Nanobody mutations against PagR

The target is the transcriptional repressor PagR.

Target sequence: MTVFVDHKIEYMSLEDDAELLKTMAHPMRLKIVNELYKHKALNVTQIIQILKLPQSTVSQHLCKMRGKVLKRNRQGLEIYYSINNPKVEGIIKLLNPIQ

Starting nanobody: EVQLVESGGGVVQPGGSLRLSCAASGFTSDSLMDYWYRQAAGIERELIAWISFDGLRDYVKSVKGRFTISRDNSENTMYLQMNSLRAEDTGLYYCAKKYVIENSPPSSSPRDFLYWGQGTLVTVSS

The two are predicted to dock like this:
Amino acid sequence: MTVFVDHKIEYMSLEDDAELLKTMAHPMRLKIVNELYKHKALNVTQIIQILKLPQSTVSQHLCKMRGKVLKRNRQGLEIYYSINNPKVEGIIKLLNPIQ
Amino acid sequence: EVQLVESGGGVVQPGGSLRLSCAASGFTSDSLMDYWYRQAAGIERELIAWISFDGLRDYVKSVKGRFTISRDNSENTMYLQMNSLRAEDTGLYYCAKKYVIENSPPSSSPRDFLYWGQGTLVTVSS
């Protein structure tokens, strides 16, 4: 009775996991996610400042990652990004254990 | 030189529609946030709608459901579709756009700057 088994969750998890990994599969996107893991939440200007990247590059990668990898929260007139999925945090910890 | 130019204002009857445009020129990147403000005579300018670079939008209660903000990045143009206009919607409508301006050298601390247009007049009268 304490064991949870849901066949619908199993099917969606495999497809969702594959899409998650595909979305993260880029060096710059991994850098962004790692910074969000360290700092919990950052806006676009902060990400540009930390990574020393052009705004267009950062914006493009954020757009690709929203929804599956990252979530957006509006705070006043600012938009902050953060990691949306505990699986993403687990992946980053495995790839960068020293943090 | 950077510029924001609003257009599409005019005189319309109550219940009518107008579409405002805000064209950006001279900028080297897309804006992070776009805003519409309005100002009625004798009142401070009020924010009414905004949209982020990746499409997150919101509105104040007085226009929600009647106004729609949108953006066409390929034309560097933002829009405000105004439907079901009322007399209280009369005013001068301004666009504003927030950009990141990188200091020289490019690796130094970037800054957000808010740029304004000159405004376009909307008059709703019977």
């Amino acid at each position: 009775m304490t064991v949870f088994v849901d066949h619908k969750i199993e099917y969606m998890s495999l497809e969702d996991d594959a899409e998650l990994l595909k979305t993260m599969a880029h060096p710059m996107r991994l850098k962004i996610v790692n910074e969000l893991y360290k700092h919990k939440a950052l806006n676009v200007t902060q990400i540009i400042q930390i990574l020393k990247l052009p705004q267009s590059t950062v914006s493009q990668h954020l757009c690709k990652m929203r929804g599956k990898v990252l979530k957006r929260n509006r705070q006043g007139l600012e938009i902050y990004y953060s990691i949306n999925n505990p699986k993403v945090e687990g992946i980053i910890k495995l790839l960068n254990p020293i943090q | 030189e950077v510029q924001l130019v609003e257009s599409g204002g005019g005189v319309v009857q109550p219940g009518g529609s107008l579409r405002l445009s805000c064209a950006a020129s001279g900028f080297t990147s897309d804006s992070l946030m776009d805003y519409w403000y309005r100002q009625a005579a004798g009142i401070e300018r009020e924010l009414i709608a905004w949209i982020s670079f990746d499409g997150l939008r919101d509105y104040v209660k007085s226009v929600k459901g009647r106004f729609t903000i949108s953006r066409d990045n390929s034309e560097n143009t933002m829009y405000l579709q105004m439907n079901s206009l009322r007399a209280e919607d009369t005013g001068l409508y301004y666009c504003a756009k927030k950009y990141v301006i990188e200091n020289s050298p490019p690796s130094s601390s970037p800054r957000d700057f808010l740029y304004w247009g000159q405004g376009t007049l909307v008059t709703v009268s019977s």

All structures, and every verdict on whether a mutation helps, harms or preserves binding, are computed rather than measured.

The first candidate combines K98D and V100L in CDR3, and the modelled interface deteriorates. In the starting nanobody, K98 forms a salt bridge with target E78, while V100 rests against target I48. The new pose is uncertain, but turning an attraction into a repulsion is a plausible cost. The start remains the working design.

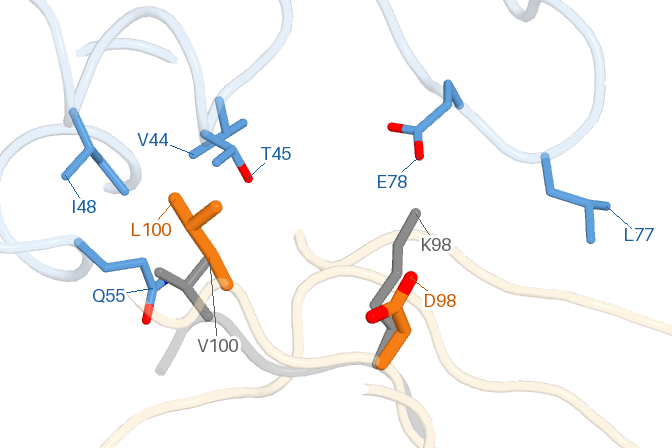
K98D and V100L overlaid on the earlier pose, with old side chains gray, new ones orange and target residues, including I48 and E78, blue. Here and below, any dashes link polar atoms that lie close in one sampled model; the description keeps to bonds found in a majority of the models.

With L32D in CDR1 and S52T in CDR2, the modelled interface also deteriorates. L32 lies against target V44 and Q55, and S52 against target I79. Neither replacement can be placed reliably, though a charged aspartate may suit the neighborhood of a valine poorly.

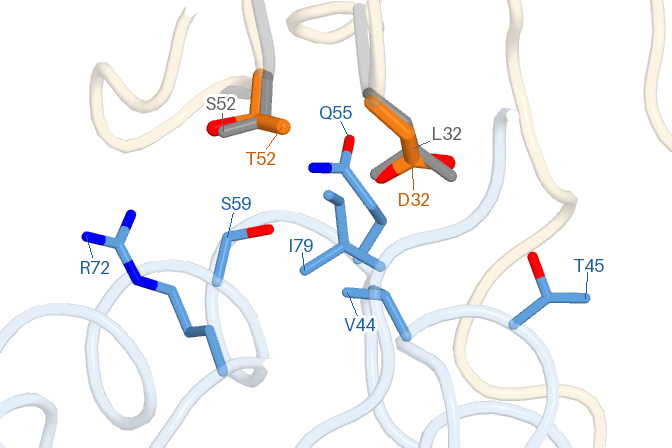
L32D and S52T on the earlier pose, near target V44, Q55 and I79.

L56F in CDR2 leaves the modelled interface about the same. The leucine touches target I79, and where the larger aromatic ring would settle is unclear. The working design keeps leucine.

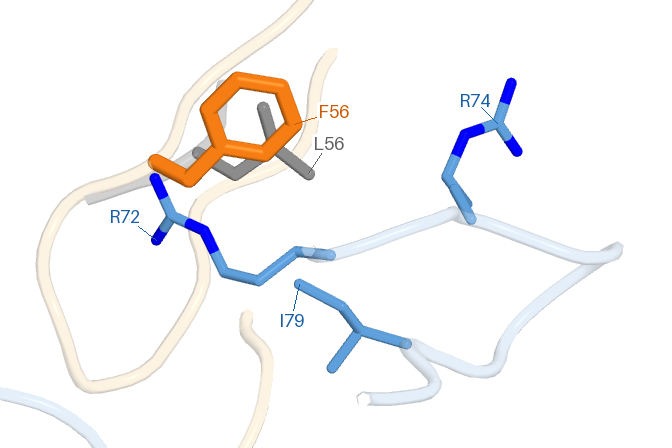
L56F beside target R72, R74 and I79.

Next come Y35N in CDR1 and S109F in CDR3, and the modelled interface deteriorates. The original residues only graze target L77 and Q49, respectively. With no dependable new pose, such light contacts do not explain the loss.

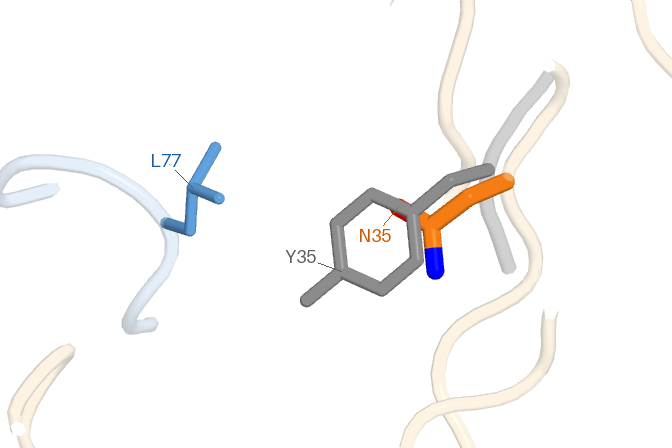
Y35N on the earlier pose, beside target L77.

Pairing S29Y in CDR1 with S52L in CDR2 improves the modelled interface. Position 29 gives up its hydrogen bond to target Q55 and finds no steady partner. L52 meets target I79 as the serine did, probably with a better hydrophobic match, although the two mutations are not tested separately.

Other contacts shift too. Nanobody Y35 gains a hydrogen bond to the backbone of target L77, W50 reaches target I79, and L56 meets target R72. Framework L47 leaves target L77, and nanobody F53 leaves target V44 and Y81. Both mutations enter the working design.

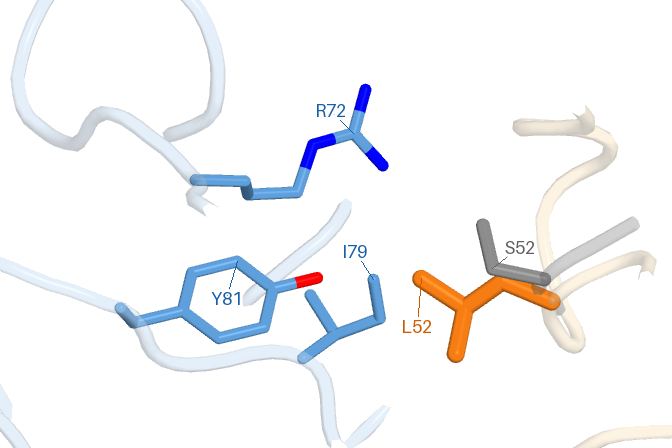
S52L among target R72, I79 and Y81.

When L52W in CDR2 is combined with D112S in CDR3, the modelled interface deteriorates sharply. L52 sits against target I79, and D112 hydrogen bonds to target T45. The new arrangement is unresolved, but tryptophan may be too bulky, and serine may not preserve the bond.

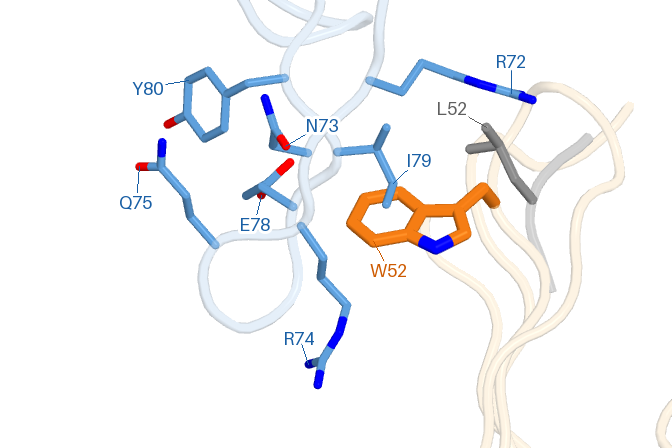
L52W on the earlier pose, near target R72, R74 and I79.

D112A alone also makes the modelled interface deteriorate sharply. No trustworthy pose emerges, but alanine's side chain cannot hydrogen bond to target T45. That contact appears to be worth more than any relief from removing a negative charge near target E78.

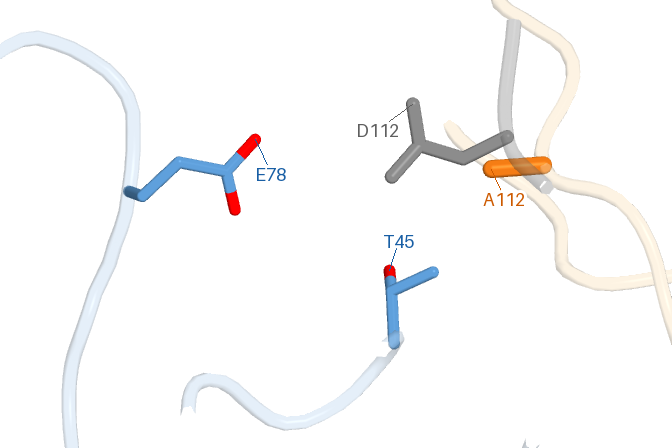
D112A beside target T45 and E78.

The CDR3 pair V100L and S109N improves the modelled interface. V100 touches target I48 and Q55, whereas the longer leucine touches T45 and I48. Position 109 still only brushes target Q49, and nanobody E102 loses a hydrogen bond to the backbone of target Q55. The leucine's fit may be the benefit, but it is not isolated. Both mutations are carried forward.

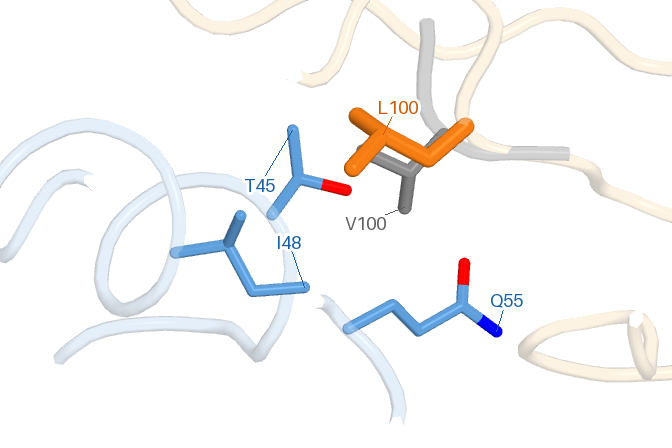
V100L among target T45, I48 and Q55.

With D30G and S31T in CDR1, the modelled interface deteriorates greatly. D30 uses its backbone to hydrogen bond to target Q55, which S31 scarcely reaches. Glycine retains those backbone atoms but could loosen the loop, a tentative explanation given the uncertain pose.

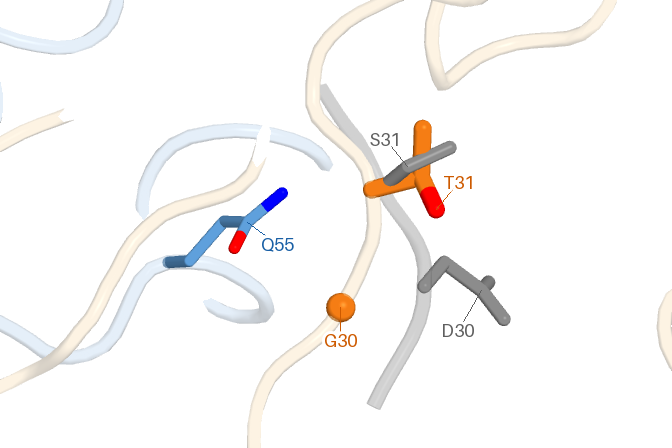
D30G and S31T beside target Q55.

Y35M in CDR1 brings a large deterioration in the modelled interface. The tyrosine both leans on target L77 and hydrogen bonds to its backbone. Methionine's placement is unclear, but it has neither the ring nor the hydroxyl, which likely accounts for the loss.

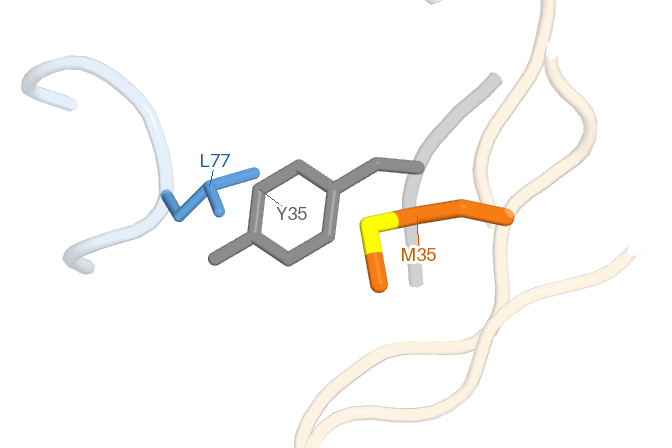
Y35M beside target L77.

The next candidate carries S107H and R111L in CDR3, and the modelled interface deteriorates severely. The backbone of S107 hydrogen bonds to target Q49, while R111 grazes target T45. Neither replacement keeps a steady contact, suggesting that this stretch of loop loses its hold on the helix.

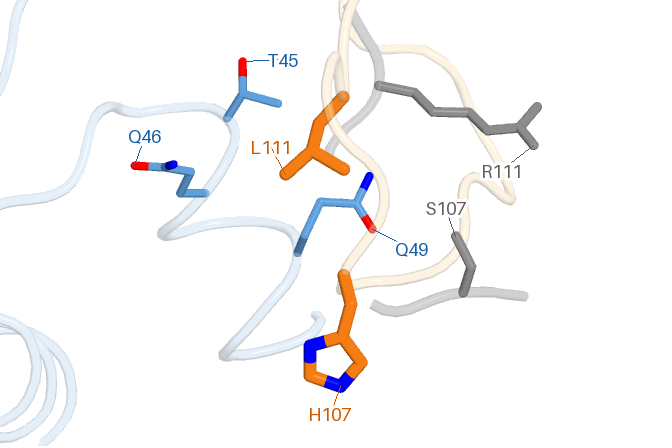
S107H and R111L near target T45, Q46 and Q49.

At the same positions, S107G and R111E also make the modelled interface deteriorate severely. The contacts with target Q49 and T45 can no longer be traced with confidence. Added flexibility, reversed charge or both could unsettle the loop.

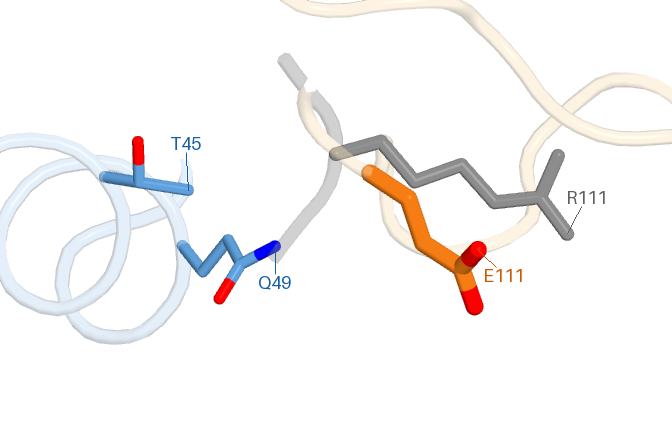
R111E near target T45 and Q49.

L32T in CDR1 joins L52Y in CDR2, and the modelled interface deteriorates by a wide margin. In the working design, these leucines lie against target Q55 and I79. The candidate has no clear pose, but threonine may reach too little and tyrosine may demand too much room.

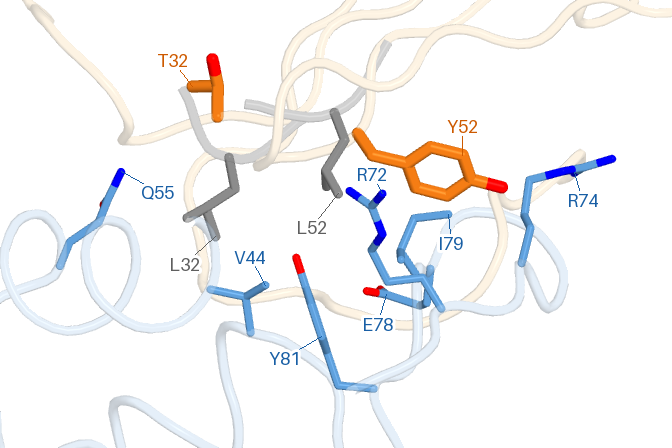
L32T and L52Y on the earlier pose, near target V44, Q55 and I79.

With F53H and L56E in CDR2, the modelled interface deteriorates steeply. F53 nestles against target V44, S59, L62 and C63, of which histidine keeps only S59. E56 retains the leucine's contact with target R72 and adds salt bridges to target R66 and R72, while nanobody L52 also reaches R72. The new charge pairs apparently cannot make up for the lost hydrophobic packing.

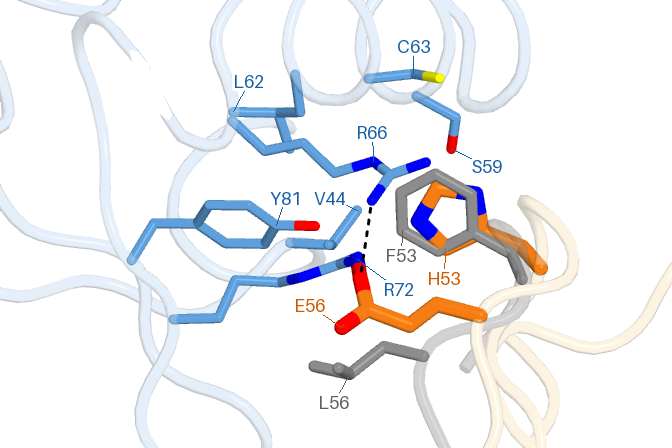
F53H and L56E among target V44, S59, L62, C63, R66 and R72.

Combining F53R in CDR2 with P110I in CDR3 causes another large deterioration in the modelled interface. F53 occupies the largely nonpolar patch around target V44 and L62, and P110 touches target Q49. Burying arginine's charge could be costly, but the pose is unreliable and isoleucine's share is unknown.

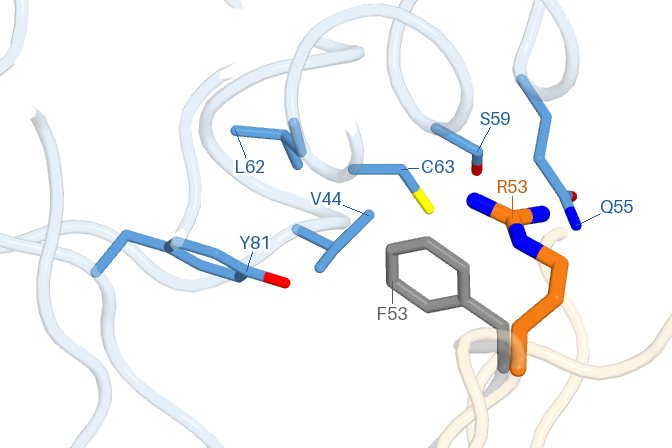
F53R on the earlier pose, near target V44, S59, L62 and C63.

After W50F in CDR2 and P105S in CDR3, the modelled interface deteriorates greatly. Phenylalanine keeps the tryptophan's contacts with target R74 and I79, and position 105 loses only a glancing touch on target K52. Nanobody L56 even gains contact with target I79, and N109 a hydrogen bond to target K52. These contacts do not explain the result.

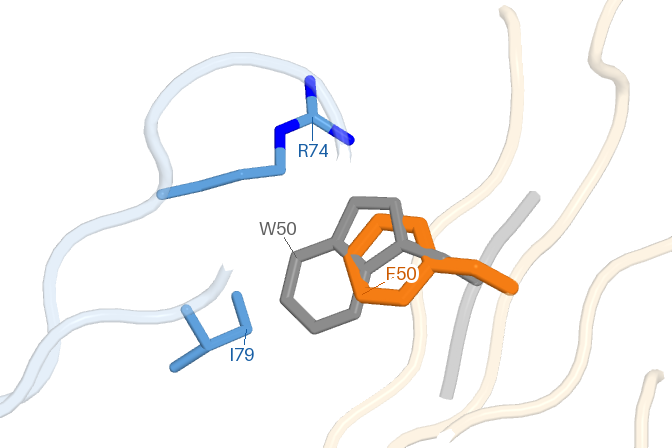
W50F beside target R74 and I79.

N103S in CDR3 makes the modelled interface deteriorate. Neither asparagine nor serine holds a steady contact with PagR, so the contacts offer no reason.

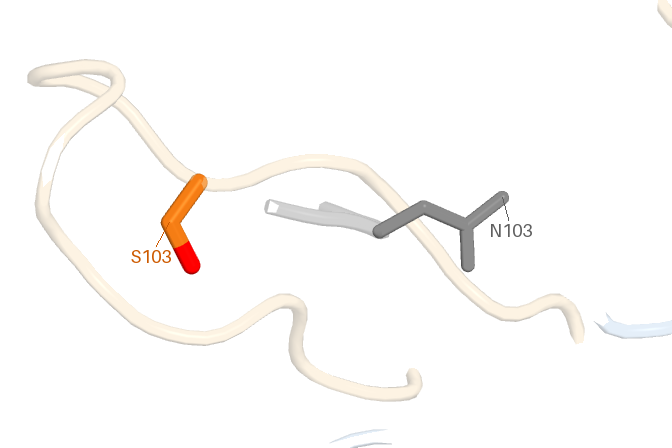
N103S, with the old nanobody overlaid on the new pose and no target residue close enough to draw.

With L52V alone in CDR2, the modelled interface deteriorates sharply. The new geometry is uncertain, but valine is shorter and branches nearer the backbone, so it may not meet target I79 as leucine does. Being hydrophobic seems insufficient here.

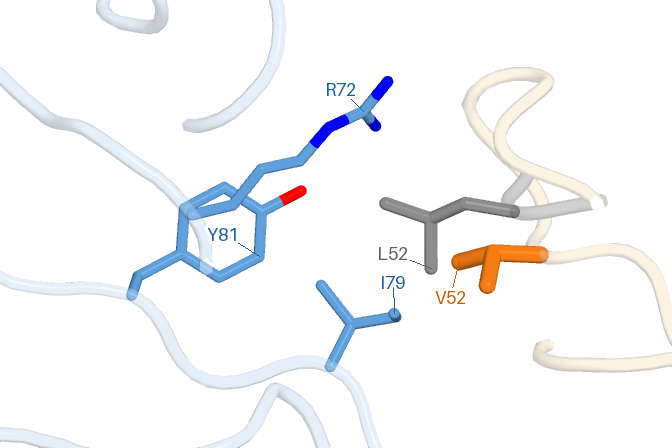
L52V among target R72, I79 and Y81.

P110T in CDR3 improves the modelled interface greatly. Where proline rests against target Q49, threonine lies against target I48 and makes a backbone hydrogen bond to Q49. Replacing proline frees a backbone NH and relaxes the loop's geometry, which may allow the closer fit. Nanobody L100 trades target I48 for Q55, and P106 gains contact with target L53. The mutation is kept.

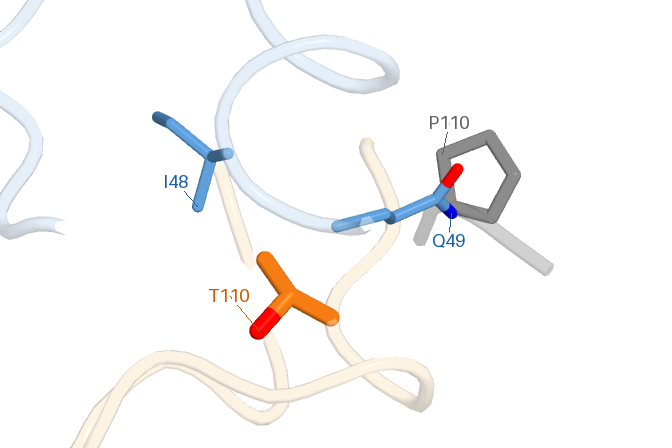
P110T near target I48 and Q49, with the old nanobody overlaid on the new pose.

The best design of the series carries S29Y, S52L, V100L, S109N and P110T. Its interface is confidently predicted and ranks far above that of the start.

Final sequence: EVQLVESGGGVVQPGGSLRLSCAASGFTYDSLMDYWYRQAAGIERELIAWILFDGLRDYVKSVKGRFTISRDNSENTMYLQMNSLRAEDTGLYYCAKKYLIENSPPSSNTRDFLYWGQGTLVTVSS

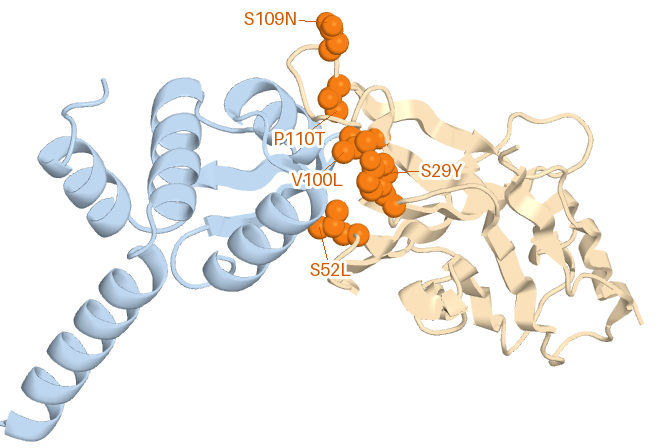
The final complex, with PagR pale blue, the nanobody pale orange and side chains that differ from the start as orange spheres.

Against PagR, the predictions favor well-sized hydrophobic side chains in CDR2: leucine at 52 against target I79, phenylalanine at 53 against target V44 and S59, and tryptophan at 50 across target R74 and I79. Beside them, nanobody D54 pairs its negative charge with target R66 and R72. In CDR1, they favor tyrosine at 35 to pack and hydrogen bond at target L77. Nanobody M33 adds packing on target L77 and I79, L32 covers target V44 and Q55, and the D30 backbone bonds to that same glutamine.

In CDR3, the favored set is lysine at 98 for target E78, leucine at 100 for target T45 and Q55, proline at 106 for target K52 and L53, threonine at 110 for target I48 and Q49, and aspartate at 112 for target T45.

Single mutations argue against valine at 52, methionine at 35, alanine at 112 and serine at 103. Paired mutations, where blame is less certain, argue against large aromatics at 52, polar or charged residues at 32 and 53, charge reversal at 98, and replacing the backbone-bonding residues at 30 and 107. Overall, the predictions favor preserving close packing and hydrogen bonds over trading them for extra salt bridges.